The target is a phage integrase SAM-like domain-containing protein from Bacillaceae, possibly a single domain of a longer chain.

Target sequence: MMRKGLTRRKPRHVPVEFSLTITEMFEEYMLVKKGEGLAKRTIQEHYNNFGYFKTYIGKEISADEMTTELFDGWITYMIEEMNYTPGTVNIRVRTMRAFLRYCYEDKAWINEPIHKSFKPIRAPTLNYVFK

The starting design is a 90-residue helical minibinder: PYTRTERLEYAGQLFWQYFDELEAAGEPIRDANGKYTLDALKAVVTKVLERAKKTGLTLEELEEVLRDFVDDDDEEDIAELMEYARGLRQ

Co-folded model of the target and the binder:
């Protein structure tokens, strides 16, 4: 009986078999999102967002390199270096946060519950419409 | 029509806007620990659901946005807020 088919134990916070790359984890996550029947545009938004993060880190990383500090640094970078609006930052944060929650809570691929502190930022009162 | 991402961000920004309005009106919105109070959260949920109705925001999407403002470990608070929200949709 395959170990992966047995699913009643609590998630573990340490990878059990091998060091997955973030790209490998994301592709497995996307198989799940596609199986949920999400619109094609929504699927593309997930891929675009992952691309933005990959551009920020500039290299492939493994699960054990995914830390709260790394992802908080991405928020700081988007605000301070790229001067993105809070709306843009928050879309990217929410999209990535869903993936990070899956990695920790559902799969136990990563050691840190990054999603618990990696949250959208407060913006001043902004009136904006996504078009 | 709005995408899911747009519905979530619109709702999230409405939360901050309505918290700002409560605070400007002199209402205490945070407790001694700096957390939003349940009373303030319920008041804001009421306004957000009405204003975001046009986007097609679902209750599941509302819960996702609530987790931006409520500690993930406070599952009892989230459950209470979602029961409150369900009552508004009745």
């Amino acid at each position: 009986m395959m170990r992966k088919g047995l699913t009643r134990r609590k998630p573990r916070h340490v990878p059990v078999e091998f060091s997955l790359t973030i790209t490998e984890m994301f592709e497995e996550y996307m198989l799940v999102k596609k199986g949920e029947g999400l619109a094609k545009r929504t699927i593309q938004e997930h891929y675009n967002n992952f691309g933005y993060f990959k551009t920020y880190i500039g290299k492939e990383i493994s699960a054990d390199e995914m830390t709260t500090e790394l992802f908080d640094g991405w928020i700081t970078y988007m605000i301070e270096e790229m001067n993105y609006t809070p709306g843009t930052v928050n879309i990217r944060v929410r999209t990535m946060r869903a993936f990070l929650r899956y990695c920790y809570e559902d799969k136990a691929w990563i050691n840190e519950p990054i999603h618990k502190s990696f949250k959208p930022i407060r913006a001043p009162t902004l009136n904006y419409v996504f078009k | 029509p709005y995408t899911r991402t747009e519905r979530l961000e619109y709702a999230g920004q409405l939360f901050w806007q309505y918290f700002d309005e409560l605070e400007a009106a002199g209402e205490p919105i945070r407790d001694a620990n700096g957390k939003y109070t349940l009373d303030a959260l319920k008041a804001v949920v009421t306004k957000v659901l009405e204003r975001a109705k046009k986007t097609g925001l679902t209750l599941e999407e509302l819960e996702e946005v609530l987790r931006d403002f409520v500690d993930d470990d406070d599952e009892e608070d989230i459950a209470e807020l979602m029961e409150y929200a369900r009552g508004l949709r009745q």

The site is largely basic. The target's helices present Arg94, Arg97, Arg101 and Lys116, along with Glu45 and Ile91, while its loops supply Lys119, Pro120, Arg122, Tyr128 and Phe130. The binder meets this surface mainly with its first and third helices and the loop after the third. All structures and binding outcomes here come from computational prediction, not from experiment.

The first trial mutates arginine 67 to tyrosine in the binder's third helix, where the arginine sits close to the like charge of the target's Arg101. Predicted affinity increases. The pose shifts, and Tyr67 packs against Arg101 and makes backbone-mediated hydrogen bonds with the target's Arg97 and Lys119. The binder's Glu64 also gains salt bridges to Arg97 and Arg101. Relieving the repulsion probably lets this helix settle against the arginines. This variant becomes the working design.

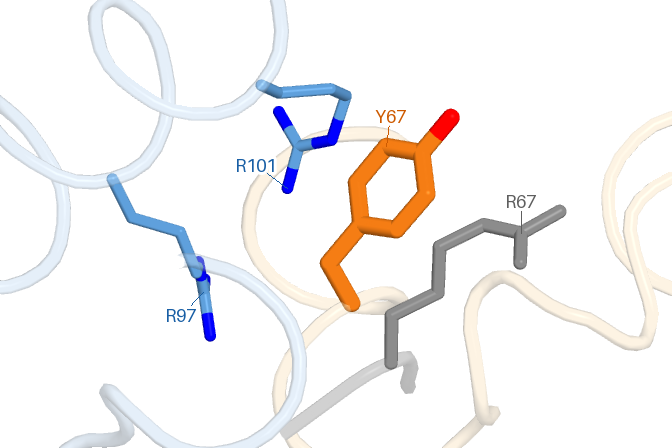
Arginine 67 to tyrosine near the target's Arg97 and Arg101, with the old side chain gray, the new one orange and target residues blue. Throughout, dashed lines are the polar contacts of just the one model drawn; some don't hold up in repeat predictions, and the text doesn't count them.

The second trial combines leucine 8 to phenylalanine with glutamate 75 to leucine. Leu8, in the first helix, packs against the target's Arg94, and Glu75, in the fourth, lies near the target's similarly charged Glu105. The predicted loss is large, and the binder has no reliable placement. The ring may be too bulky beside Arg94, but either mutation could be responsible.

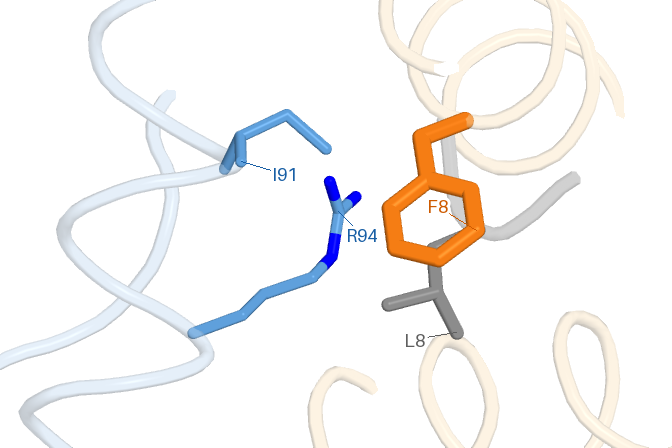
Leucine 8 to phenylalanine, with the target's Ile91 and Arg94.

Next come aspartate 73 to arginine and glutamate 75 to tyrosine. The loop residue Asp73 forms a salt bridge with the target's Lys116, while Glu75 neighbors the target's Glu105. The pair scores far below the working design and docks only uncertainly. An arginine facing a lysine is a plausible cause, although both variants that replace Glu75 fare badly, so that change remains suspect too.

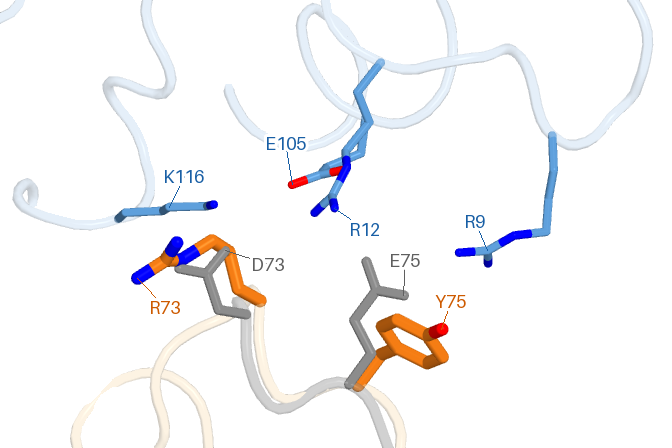
Aspartate 73 to arginine and glutamate 75 to tyrosine, overlaid on the earlier pose, with the target's Arg9, Arg12, Glu105 and Lys116.

The fourth trial makes glutamate 9 to lysine and tyrosine 67 to isoleucine. Glu9, in the first helix, pairs with the target's Arg94, and Tyr67 rests against the target's Arg101. Predicted affinity decreases sharply, leaving no trustworthy pose. Lysine would turn an attraction into a repulsion, and isoleucine lacks a flat face to lay against arginine; their effects cannot be separated here.

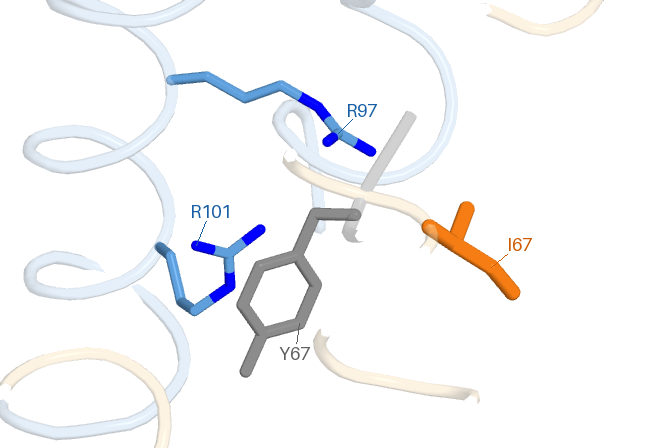
Tyrosine 67 to isoleucine beside the target's Arg97 and Arg101.

In the fifth trial the mutation is threonine 5 to asparagine, at a first-helix position that packs against the target's Ile91. Predicted affinity is essentially unchanged. Asn5 keeps that packing and hydrogen-bonds to the target's Glu45, but the new bond may only repay the cost of taking those polar groups out of water. The working design keeps its threonine.

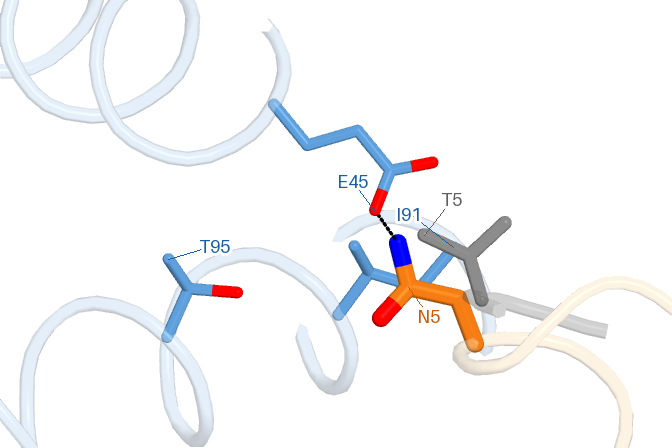
Threonine 5 to asparagine, with the target's Glu45, Ile91 and Thr95.

The sixth trial changes the third helix with glutamate 64 to phenylalanine and phenylalanine 69 to aspartate. Glu64 bridges the target's Arg97 and Arg101, whereas Phe69 only grazes the target's Lys119. There is a predicted loss, and the docking becomes uncertain. Position 64 can no longer form salt bridges, and a charge at 69 might also disturb the binder's own packing.

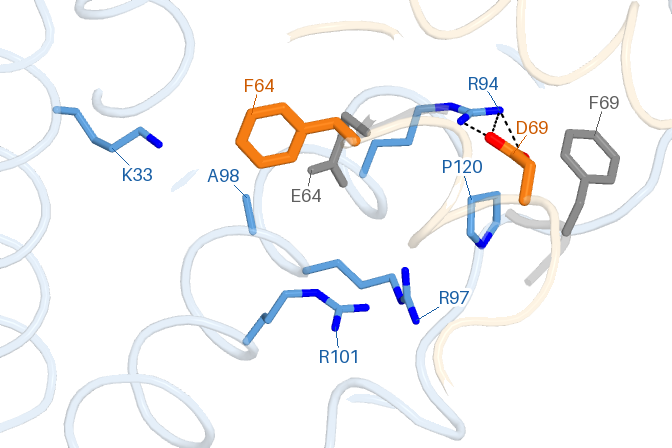
Glutamate 64 to phenylalanine and phenylalanine 69 to aspartate, with target residues including Arg94, Arg97, Arg101 and Pro120.

Phenylalanine 69 to tryptophan follows, together with aspartate 72 to asparagine. Phe69 has just that glancing contact, while the loop residue Asp72 hydrogen-bonds to the target's His115, packs against its Lys116 and lies near its Glu105. This variant scores far below the working design, with no dependable pose. The larger ring may fit poorly, or the lost charge may matter beside Lys116.

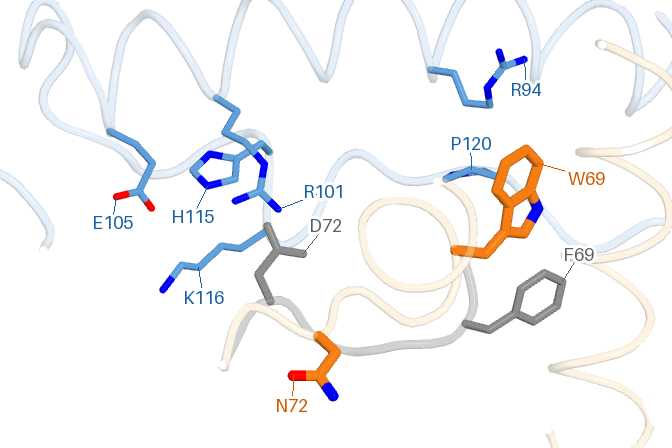
Phenylalanine 69 to tryptophan and aspartate 72 to asparagine, with target residues including Glu105, His115, Lys116 and Pro120.

The eighth trial makes one mutation, glutamate 64 to glutamine, in the side chain that pairs with the target's Arg97 and Arg101. A large predicted loss follows, and the binder finds no convincing position. Glutamine has nearly the same shape as glutamate, so the missing negative charge is the likeliest explanation.

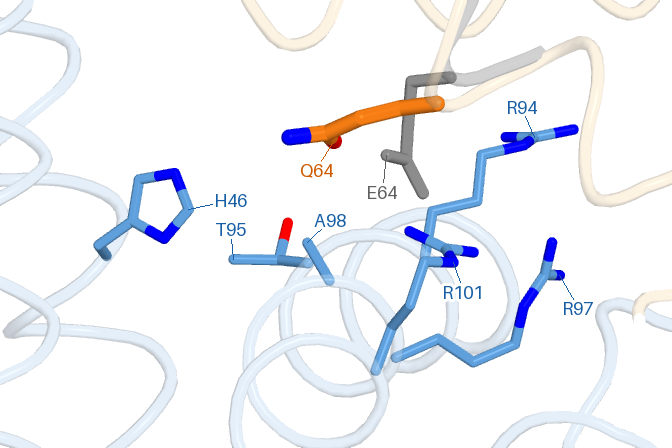
Glutamate 64 to glutamine among target residues including Arg94, Arg97, Ala98 and Arg101.

The ninth trial couples glycine 12 to glutamate with aspartate 73 to proline. Gly12, in the first helix, makes slight contact with the target's Arg94, and Asp73 pairs with the target's Lys116. Predicted affinity decreases. Glu12 does bridge to Arg94, while Pro73 merely packs against Lys116. The pose shifts, and although the binder's Glu63 picks up the target's Arg101, its Glu9 and Glu64 lose their salt bridges. The new pairings seem a poor exchange for the old.

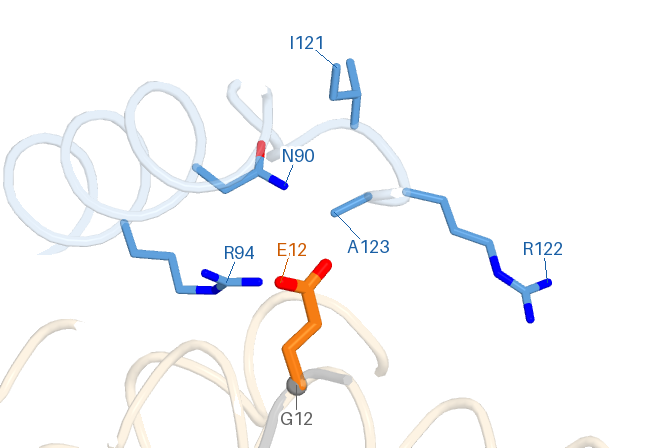
Glycine 12 to glutamate, with target residues including Asn90, Arg94 and Arg122.

The tenth trial is glutamate 9 to isoleucine, at the first-helix residue that forms a salt bridge with the target's Arg94. Predicted affinity decreases steeply, and no pose is well supported. With this mutation standing alone, it appears that position 9 needs its carboxylate, which would also fit the earlier result with lysine.

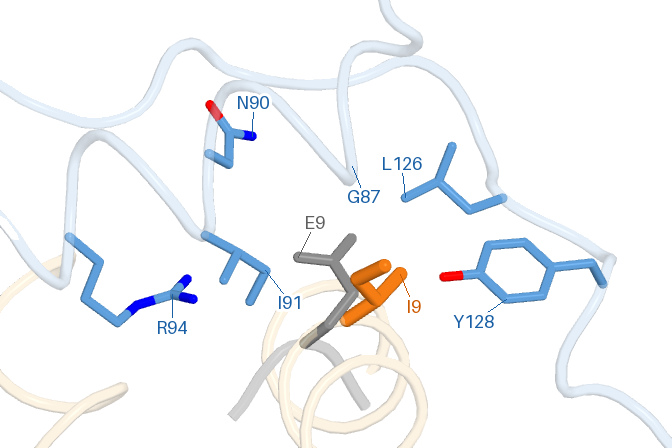
Glutamate 9 to isoleucine, with target residues including Asn90, Ile91, Arg94 and Tyr128.

Threonine 5 to tyrosine and glutamate 64 to aspartate make up the eleventh trial. Thr5 contacts the target's Ile91, and Glu64 spans the target's Arg97 and Arg101. The combination scores below the working design. Tyr5 packs against Ile91 and the target's Gly87, while Asp64 retains a backbone-mediated hydrogen bond with Arg97 but neither salt bridge. Aspartate is probably too short here, though the tyrosine may share the blame.

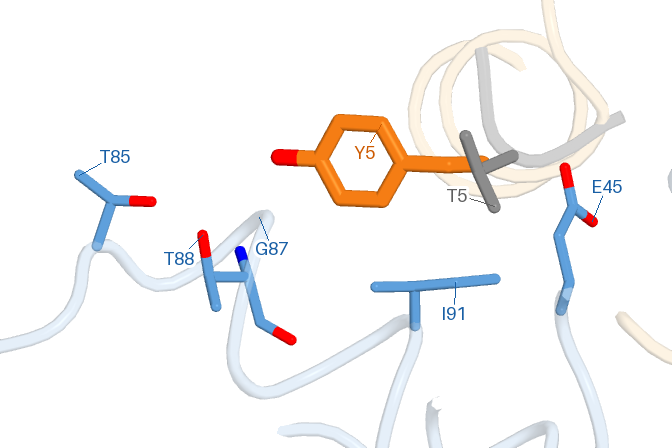
Threonine 5 to tyrosine, with target residues including Glu45, Gly87 and Ile91.

The twelfth trial pairs arginine 4 to isoleucine with aspartate 68 to glutamate. Arg4, in the first helix, packs against the target's Thr42 and bridges to its Glu45. Asp68, in the third, bridges the target's Arg94 and Arg97 and packs against its Pro120. The result is a predicted loss. In a shifted pose, Ile4 packs against Thr42, Glu45 and the target's His46, and Glu68 keeps Arg94 and Pro120 but lets go of Arg97. Each mutation gives up a charge pairing, and either could account for the decline.

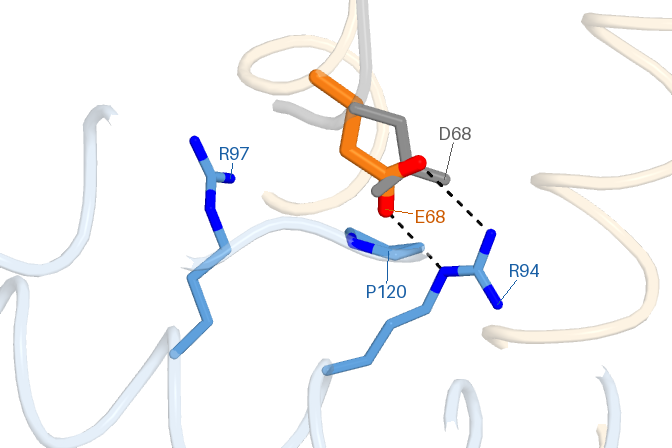
Aspartate 68 to glutamate, with the target's Arg94, Arg97 and Pro120.

The thirteenth trial brings leucine 8 to methionine and aspartate 68 to leucine. Leu8 leans on the target's Arg94, and Asp68 pairs with both that arginine and the target's Arg97. The variant scores far below the working design and cannot be placed reliably. I suspect Leu68, which offers the arginines no countercharge, although the trial does not isolate it.

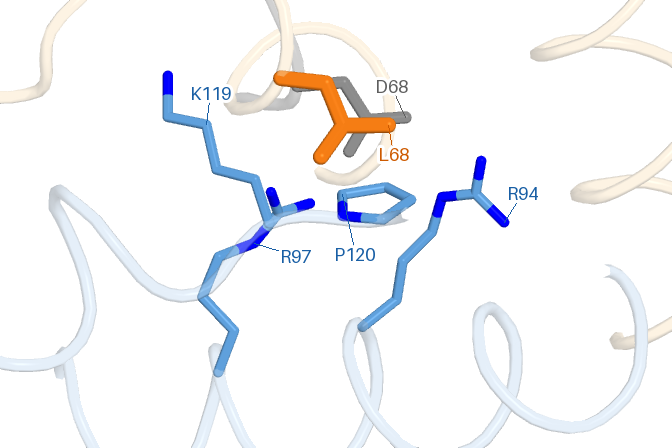
Aspartate 68 to leucine, overlaid on the earlier pose, with the target's Arg94, Arg97, Lys119 and Pro120.

In the fourteenth trial the mutations are tyrosine 10 to tryptophan and aspartate 71 to methionine. Tyr10, in the first helix, has no consistent contact with the target, while the loop residue Asp71 pairs with the target's Lys119. The predicted gain is large. Trp10 packs against the target's Phe130, and Met71 makes no lasting contact. The binder's Asp73 switches its salt bridge from the target's Lys116 to Lys119, and its Asp72 releases the target's His115 and Lys116. Aromatic packing is an appealing explanation, but the rearranged loop may contribute too. Both mutations enter the working design.

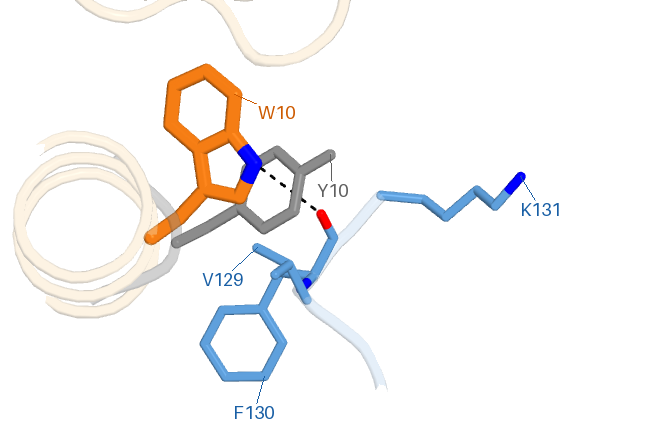
Tyrosine 10 to tryptophan, with the target's Val129, Phe130 and Lys131.

The fifteenth trial is valine 70 to alanine, at a loop residue with a backbone-mediated hydrogen bond to the target's Lys119. Predicted affinity decreases. That bond survives, but the binder's Asp73 loses both its salt bridge to Lys119 and its packing on the target's Lys116, and new contacts nearby apparently do not compensate. The valine may help hold the loop in shape.

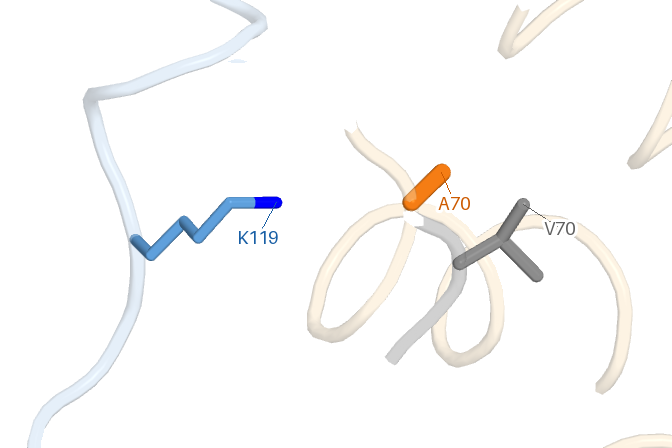
Valine 70 to alanine beside the target's Lys119.

The sixteenth trial combines threonine 5 to asparagine with leucine 8 to methionine, at residues packing against the target's Ile91 and Arg94, respectively. This variant scores above the working design. Asn5 again hydrogen-bonds to the target's Glu45 while keeping Ile91, and Met8 only brushes Arg94. Asparagine alone was neutral in an earlier background, so the methionine, the combination or the changed background could matter; the contacts do not settle it. Both mutations are carried forward.

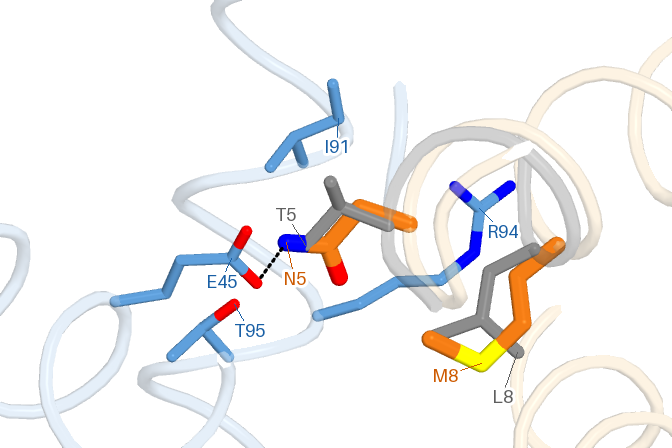
Threonine 5 to asparagine and leucine 8 to methionine, with the target's Glu45, Ile91, Arg94 and Thr95.

The seventeenth trial makes aspartate 68 to glutamate by itself, where the aspartate bridges the target's Arg94 and Arg97 and touches its Pro120. It gives a predicted loss. Glu68 again misses Arg97. The binder's Gln13 gains hydrogen bonds to the backbone of the target's Ile121 and Ala123, but its Asn5 loses the bond to the target's Glu45. Since the charge is unchanged, the longer side chain probably fits the arginines less well.

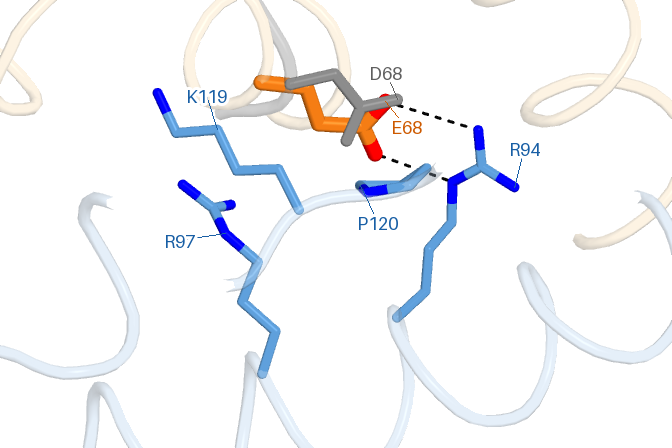
Aspartate 68 to glutamate, with the target's Arg94, Arg97, Lys119 and Pro120.

The eighteenth trial joins tyrosine 67 to phenylalanine with aspartate 68 to leucine. Tyr67 engages the target's Arg97, Arg101 and Lys119, and Asp68 pairs with the target's Arg94 and Arg97. Predicted affinity decreases greatly, and the pose is unresolved. Both Leu68 variants behave this way, which points to the missing carboxylate, though removing the tyrosine hydroxyl may also cost something.

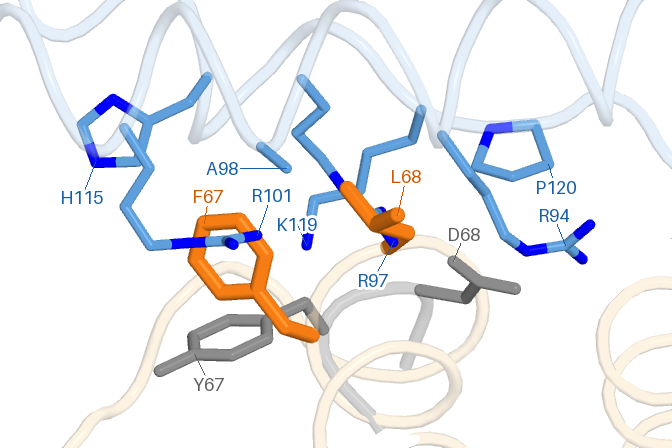
Tyrosine 67 to phenylalanine and aspartate 68 to leucine, overlaid on the earlier pose, with target residues including Arg94, Arg97, Arg101 and Lys119.

The best design overall comes from the sixteenth trial and carries Asn5, Met8, Trp10, Tyr67 and Met71. It scores far above the starting design, with a confidently predicted interface.

Final sequence: PYTRNERMEWAGQLFWQYFDELEAAGEPIRDANGKYTLDALKAVVTKVLERAKKTGLTLEELEEVLYDFVMDDDEEDIAELMEYARGLRQ

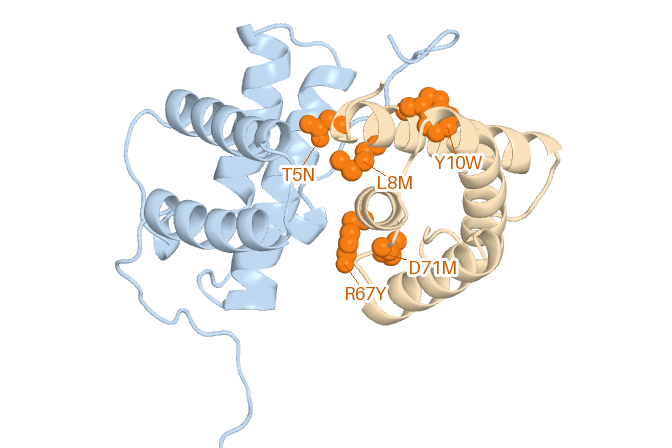
The final complex, with the target pale blue, the binder pale orange and the side chains that differ from the start as orange spheres.

Above all, the predictions favor acidic side chains of suitable length against the target's arginines: the binder's Glu9 at Arg94, Glu64 at Arg97 and Arg101, and Asp68 at Arg94 and Arg97. Beside these, they prefer tyrosine to arginine at binder position 67, against the target's Arg101. In the binder's following loop, they favor keeping Val70, with Asp73 near the target's Lys119.

Along the binder's first helix, the favored design places Trp10 on the target's Phe130 and Asn5 by its Glu45 and Ile91. Trp10 arrived with Met71, however, and Asn5 with Met8, so their individual worth is uncertain. The binder's Trp16 and Asp20 meet the target's Arg122 but were never varied. The predictions argue against putting positive charge opposite the arginine cluster, neutralizing the acids that face it, swapping aspartate and glutamate at 64 or 68, and adding a salt bridge at the expense of those already in place.